Client: A phenylalanine sits in a loop of this target, just after a proline and a glycine, with charged helices nearby. The protein is a Rap1a immunity protein domain-containing protein from Massilia horti, and the binder is an antibody Fv.

The target sequence is: MIFGLLVVVGGYAAGAGKTILFPPQLSSTDFVRQWRGAPGFPADWPPRVQGDKAYAEGYLAAVVDLTQGTKWCSPAQMEPGERDDRVIYAVEKSPTNTNAAKALLDQYVARFPCQ

The starting binder is: VH: EVQLVQSGAEVKKPGASVKVSCKASGYTFTKYSIYWVRQAPGQGLEWIGEINPSNGKTNFNEKFKSRATLTVDTSTSTAYLELSSLRSEDTAVYYCARYGAVEYWGQGTLVTVSS VL: DIQMTQSPSSLSASVGDRVTITCKASQNIYFKLAWFQQKPGKAPKGLIYSADDLYSGVPSRFSGSGSGTDFTLTISSLQPEDFATYYCQQYSKNPYTFGQGTKVEIK

Predicted complex (target, then binder):
């Protein structure tokens, strides 16, 4: 996946009134797969695994940055890594392959409401 | 070719200390953590801890933390495990391994503790 | 500590059989599970990481599945060289504990 991956940049309207945007919307199933990484330090991971994890980390960071403190609130007594693992596990167990950002946000809101 | 070559077998009395070496070759030593596991005769595997050679930081199984010391010598690309206050239940084969999705293990070092 | 319990403790199977080994964690470890193979007198060898990803050079007859607390290693068609003891290990929370092992004997 990461080796030889062509990054397509741009957007255009496709017929039937749909807009095709790049990068393509990330599915929740694909996000969960990309998030997993491997044991140990990234330097020895296969290039695909390294690239997938880096992409997923940036993706999650953007979702968290946009929504934390407004849509949901980070629990003060939980490490961010555990917080995120719980959310991503909940996304993995969901039966539906859907937009990853929506799935992540729904689980942050459900698990960590403000107040 | 990546290799981890460990020091030879040791016989110790209770209360003594042992220092097992693990010499790495075939890669940039400081880029990958080294972890240590042991295996008592006829038993399963037990994680002892790990060390990052680039900065000397360690992460220990709490069971061993008071008695185990992990060090590295970057000039010789060698990692060391020192275990003090030995008891008969410390009799085991001790392995070093390089962390990562491509896995390399030392050949093991038998440490026998007997009176 | 997170306890890892493997089943069965041992099994005998014929060449070509499908073999399934399970590993249960005492608490949620998400996907952070590895499988290892160890032959007598040898260091362990990694088979699977992240519950279902193969280490480099591992034959495709090996596969892993599961998440959370219940995990499975499958050998789709057992070969003579697969006689070994298999261990799971969690790397979710220190200490990174191993299962007690499953010995696979070839008839």
């Amino acid at each position: 996946m990461i080796f030889g991956l062509l990054v397509v940049v741009g957007g255009y309207a496709a017929g039937a009134g749909k807009t095709i945007l790049f990068p393509p919307q990330l599915s929740s199933t694909d996000f969960v797969r990309q998030w997993r990484g491997a044991p140990g330090f990234p330097a020895d991971w296969p290039p695909r695994v390294q690239g997938d994890k880096a992409y997923a980390e940036g993706y999650l960071a953007a979702v968290v940055d946009l929504t934390q403190g407004t849509k949901w609130c980070s629990p003060a007594q939980m490490e961010p890594g555990e917080r995120d693992d719980r959310v991503i596990y909940a996304v993995e167990k969901s039966p539906t392959n859907t937009n990853a950002a929506k799935a992540l946000l729904d689980q942050y809101v459900a698990r960590f409401p403000c107040q | 070719e990546v290799q981890l070559v460990q020091s030879g077998a040791e016989v110790k009395k209770p209360g003594a200390s042992v220092k097992v070496s693990c010499k790495a070759s075939g890669y940039t030593f400081t880029k990958y953590s080294i972890y240590w596991v042991r295996q008592a005769p006829g038993q399963g595997l037990e994680w002892i801890g790990e060390i990052n050679p680039s900065n000397g930081k360690t992460n220990f199984n709490e069971k061993f933390k008071s008695r185990a010391t992990l060090t590295v010598d970057t000039s010789t690309s060698t990692a060391y495990l020192e275990l003090s206050s030995l008891r008969s239940e410390d009799t085991a084969v001790y392995y070093c391994a390089r962390y990562g999705a491509v896995e390399y293990w030392g050949q093991g070092t038998l440490v026998t503790v007997s009176s | 500590d997170i306890q890892m319990t493997q089943s069965p403790s041992s099994l005998s199977a014929s060449v070509g059989d499908r073999v399934t080994i399970t590993c249960k964690a005492s608490q949620n470890i998400y996907f952070k599970l590895a499988w290892f193979q160890q032959k007598p007198g040898k260091a362990p060898k990694g088979l699977i990481y992240s519950a279902d990803d193969l280490y480099s050079g591992v034959p495709s007859r090996f596969s892993g599945s599961g998440s959370g607390t219940d995990f499975t290693l499958t050998i789709s068609s057992l070969q003579p060289e697969d006689f070994a003891t298999y261990y799971c290990q969690q790397y979710s929370k220190n200490p990174y504990t191993f299962g007690q092992g499953t010995k696979v004997e070839i008839k």

Consultant: That phenylalanine is F41. Target residues carry no prefix, while H: and L: mark the antibody's heavy and light chains, each numbered sequentially. Every structure and every verdict on binding here is a prediction from a modelled interface, and none is measured.

Client: What happens with Y to K at position L:55?

Consultant: The change is predicted to be tolerated, ranking about level with the start. This CDR-L2 tyrosine only grazes P39, and lysine finds no lasting partner, so little seems to be at stake. The starting design remains the running best.

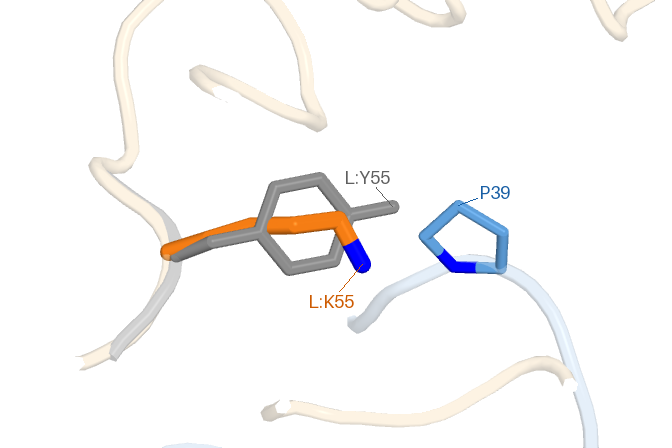
Y to K at position L:55 beside P39, with the old side chain gray, the new one orange and target residues blue. Here and below, any dashes link polar atoms that lie close in one sampled model; only those that persist from model to model count as bonds in the text.

Client: And S to Q at position L:50, in the same loop?

Consultant: The modelled interface deteriorates sharply. Serine lies against R36, makes a backbone hydrogen bond to it, and also hydrogen bonds to the backbone of G37. The glutamine variant cannot be placed reliably. So close an approach to the target's backbone may leave no room for a longer side chain.

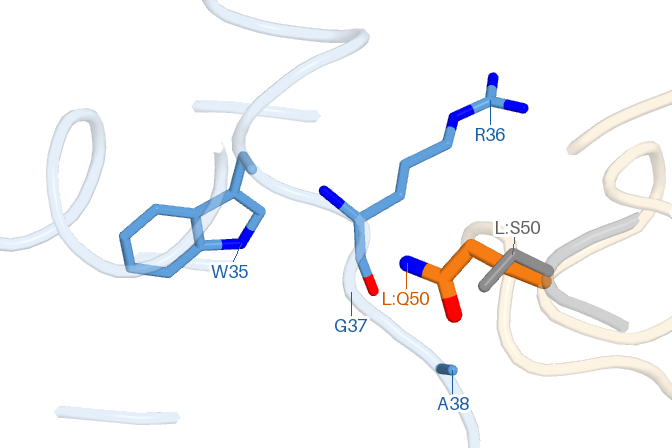
S to Q at position L:50, laid onto the earlier pose, with W35, R36, G37 and A38.

Client: What about D to Y at position L:53?

Consultant: It ranks far lower. This CDR-L2 aspartate forms a salt bridge with R33, and with tyrosine the pose becomes uncertain. A bulky neutral ring probably suits this arginine-rich patch less than a small acid does.

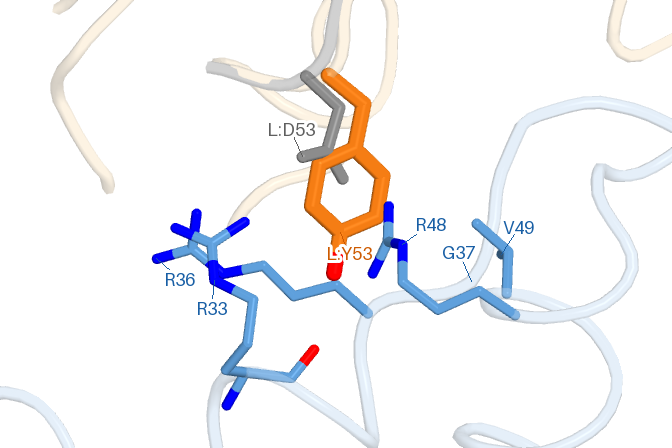
D to Y at position L:53, laid onto the earlier pose, with R33, R36, G37, R48 and V49.

Client: How does R to N at position H:98 fare?

Consultant: It underperforms badly in silico, with no dependable pose. The arginine has no steady hold on the target, so contacts do not explain this. It sits at the base of CDR-H3 and may support that loop's shape.

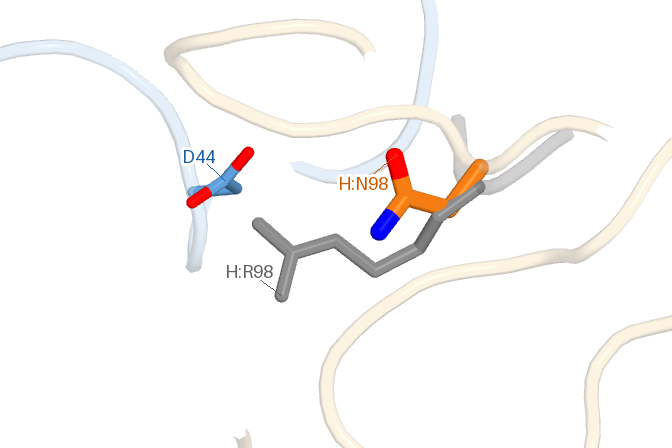
R to N at position H:98, laid onto the earlier pose, with D44.

Client: Suppose the change is S to K at position L:50?

Consultant: That is predicted to be severely damaging. No trustworthy pose emerges to preserve serine's bonds to R36 and G37. Lysine is long, like glutamine, and would also put a positive charge beside R36.

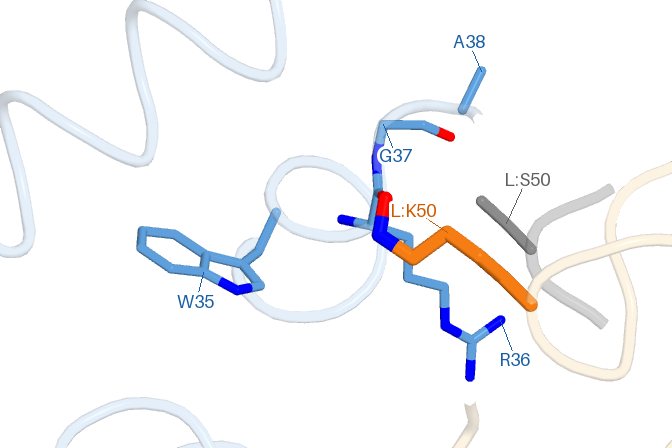
S to K at position L:50, with W35, R36, G37 and A38.

Client: What does N to Q at position H:52 do?

Consultant: The modelled interface improves, and this variant becomes the running best. Both amides rest against F41 from CDR-H2, and glutamine's extra methylene may let it meet the ring more comfortably. That is tentative, since the partner is unchanged. Elsewhere, the salt bridge from L:D53 to R33 drops out.

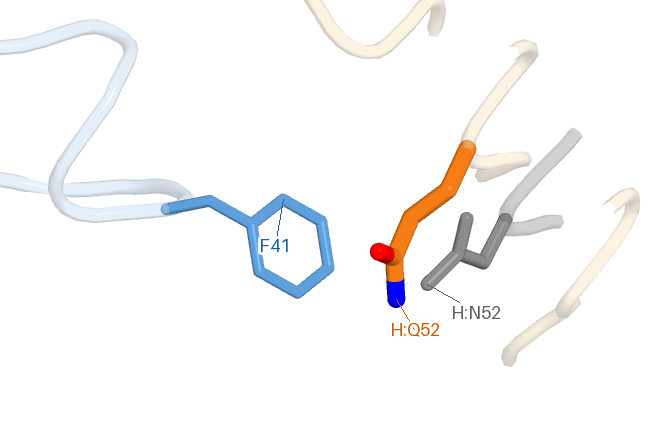
N to Q at position H:52, with F41.

Client: On that background, what of S to V at position L:50?

Consultant: It ranks far below the running best, and its placement is unreliable. Serine still touches R36 and bonds to the G37 backbone, whereas valine is branched and has no hydroxyl. With long, charged and branched replacements all faring poorly, the spot appears to want something small and polar.

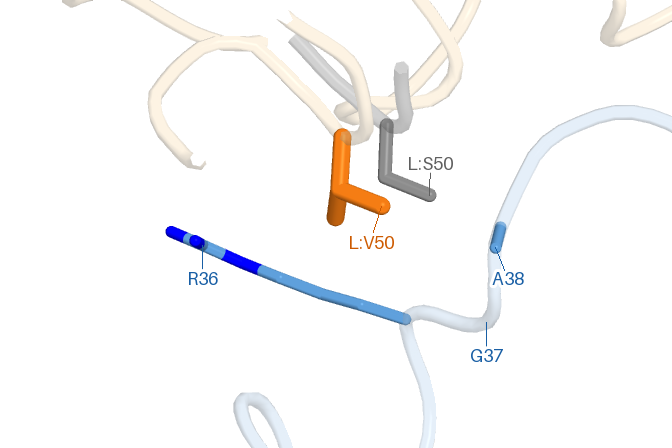
S to V at position L:50, with R36, G37 and A38.

Client: And G to K at position H:100?

Consultant: This is predicted to destabilize the complex greatly. The CDR-H3 glycine just brushes D44. Lysine could in principle pair with that acid, yet no convincing pose results. The loop may need glycine's compactness or its backbone freedom.

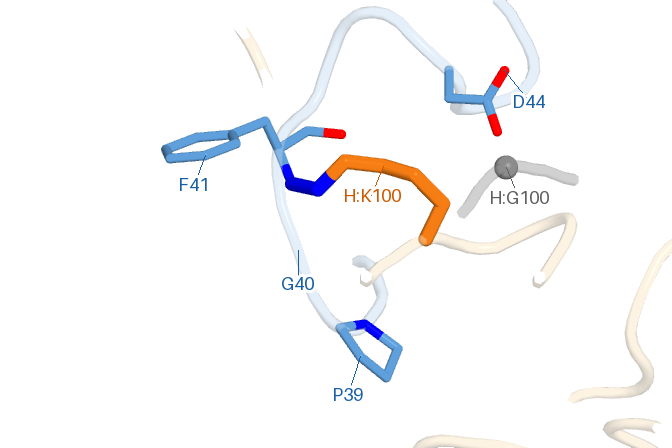
G to K at position H:100, with P39, G40, F41 and D44.

Client: How about Y to V at position L:49?

Consultant: The variant underperforms by a wide margin in silico. Although it is a framework residue, this tyrosine lies against A38 and P39. Valine leaves the pose in doubt, probably because it cannot cover the loop as a broad ring does.

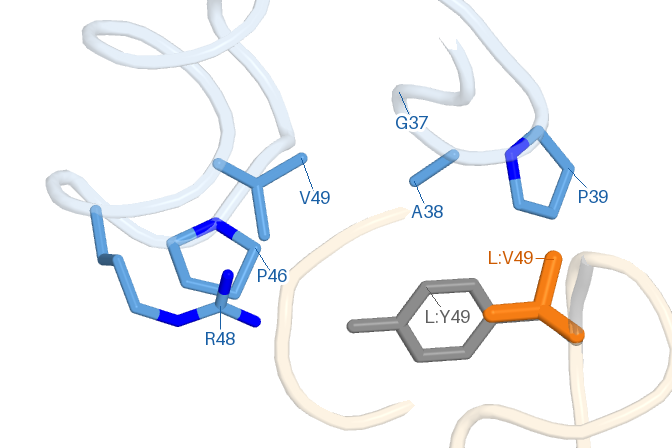
Y to V at position L:49, laid onto the earlier pose, with G37, A38, P39, P46, R48 and V49.

Client: What comes of K to L at position L:32?

Consultant: The modelled interface deteriorates markedly, and the binder has no clear placement. This CDR-L1 lysine forms a salt bridge with D85. Leucine cannot, and would presumably leave the acid facing a greasy surface.

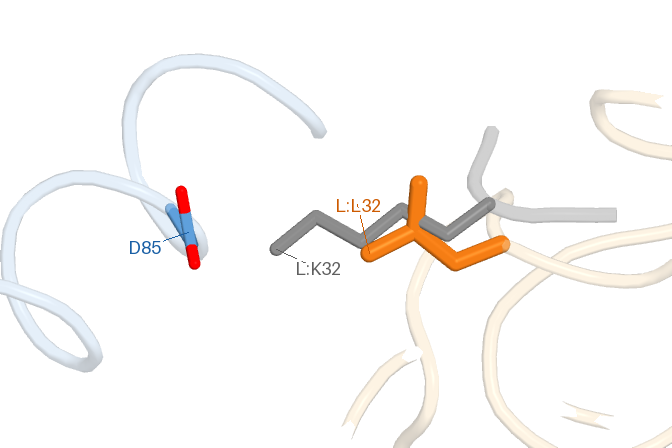
K to L at position L:32, with D85.

Client: And D to S at position L:52?

Consultant: It ranks much lower, without a credible pose. In the running best, this CDR-L2 aspartate pairs with R36. Serine is polar but neutral, which suggests that the charge itself matters.

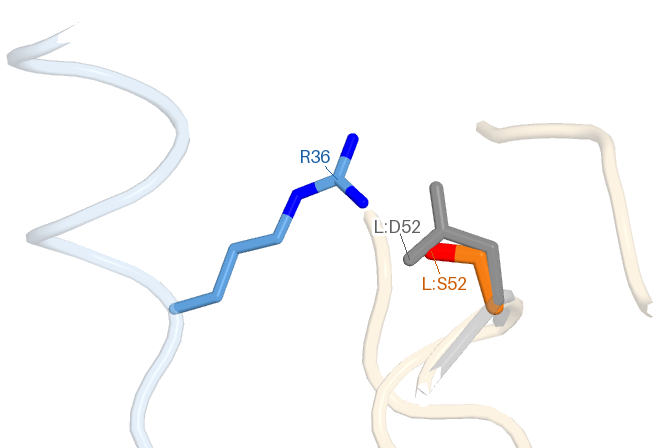
D to S at position L:52, laid onto the earlier pose, with R36.

Client: Where does Y to P at position L:30 land?

Consultant: It is predicted to be highly damaging. From CDR-L1, tyrosine hydrogen bonds to E82 and lies along E82, D85, R86 and Y89. The proline variant has no secure pose. Proline lacks the reach for that surface and may also distort the loop.

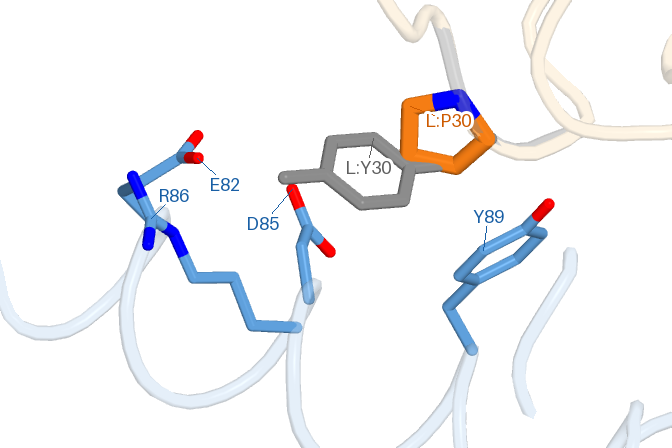
Y to P at position L:30, laid onto the earlier pose, with E82, D85, R86 and Y89.

Client: What about Y to R at position L:96?

Consultant: This variant outperforms the running best in silico and takes its place. The CDR-L3 tyrosine has no consistent target contact, and arginine only skims P39 and G40. Meanwhile, L:Y49 gains a hydrogen bond to R48. The benefit may be indirect, through a small shift in how the antibody sits, as the new contacts are too light to explain it well.

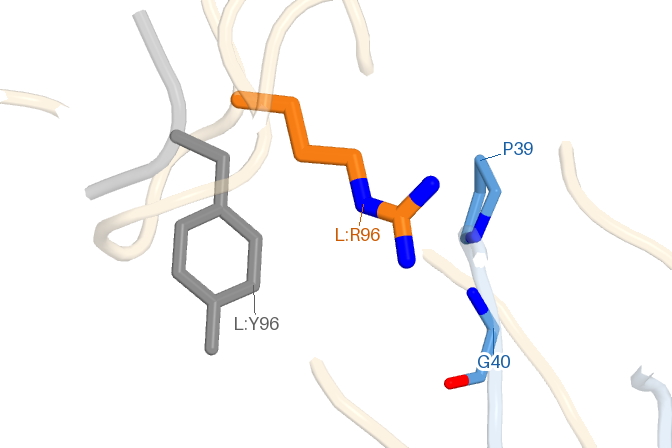
Y to R at position L:96, with P39 and G40.

Client: And Y to A at position L:49?

Consultant: The change is predicted to destabilize the complex severely. The tyrosine now touches A38, P39 and V49, besides bonding to R48. Alanine offers neither ring nor hydroxyl and, like valine, yields no reliable pose, so a large side chain seems necessary.

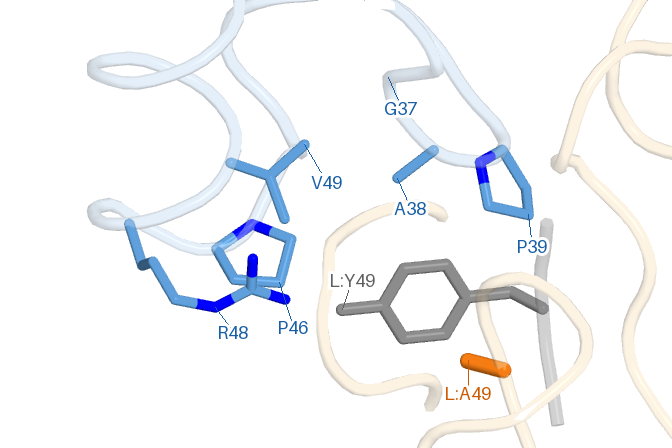
Y to A at position L:49, laid onto the earlier pose, with G37, A38, P39, P46, R48 and V49.

Client: How does Y to R at position L:30 fare?

Consultant: It is predicted to be advantageous and becomes the running best. Tyrosine bonds to E82 and rests against D85 and Y89. Arginine gives up the E82 bond but forms salt bridges with D85 and E92, while lying along Y89 and E92. Unlike proline, it keeps the reach, and its charge plausibly suits this acidic helix.

Elsewhere, H:G100 gains a backbone-to-backbone hydrogen bond with D44, L:N28 bonds to Y89, and L:Y49 reaches P46. Packing is lost between H:S33 and F41, L:S50 and R36, and L:Y91 and A38.

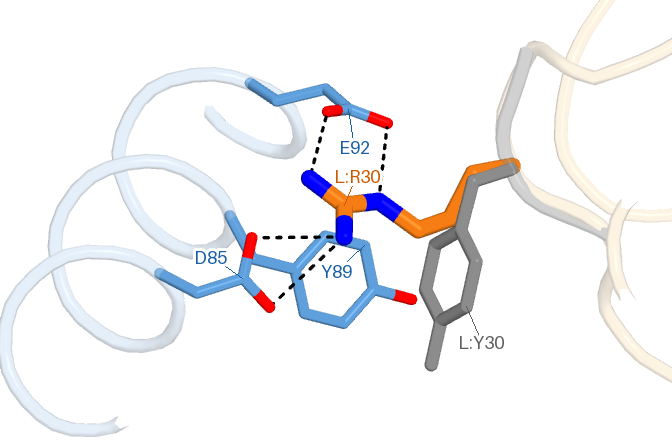
Y to R at position L:30, with the old binder laid onto the new pose beside D85, Y89 and E92.

Client: Which design is best overall?

Consultant: The one that carries N to Q at position H:52, Y to R at position L:96 and Y to R at position L:30. It ranks far higher than the start, and its interface is predicted with confidence.

Its sequence is: VH: EVQLVQSGAEVKKPGASVKVSCKASGYTFTKYSIYWVRQAPGQGLEWIGEIQPSNGKTNFNEKFKSRATLTVDTSTSTAYLELSSLRSEDTAVYYCARYGAVEYWGQGTLVTVSS VL: DIQMTQSPSSLSASVGDRVTITCKASQNIRFKLAWFQQKPGKAPKGLIYSADDLYSGVPSRFSGSGSGTDFTLTISSLQPEDFATYYCQQYSKNPRTFGQGTKVEIK

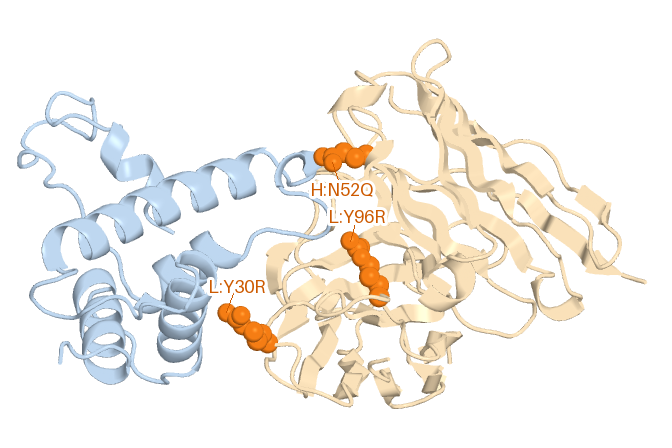
The whole final complex, with the target pale blue, the binder pale orange and the side chains that differ from the start as orange spheres.

Client: So what does this target want from a binder?

Consultant: The predictions favor matched charges on either side of a closely fitted loop. The target's R33, R36 and R48 call for acids, supplied by L:D52 and L:D53. Its D85 and E92 suit a long, positive side chain at L:30, and lysine at L:32 is worth keeping.

Along the loop, the models favor a small, polar serine at L:50 against R36 and G37, and a broad tyrosine at L:49 over A38, P39, P46 and V49. They prefer glycine at H:100 beside D44, and glutamine at H:52, which joins H:E50 and H:K57 around F41. Arginines at H:98 and L:96 are favored despite little direct contact, while L:55 accepts lysine.

The changes to avoid, on these predictions, are adding bulk at L:50 or H:100, shrinking L:Y49, neutralizing the charged residues that pair with the target, and putting proline at L:30.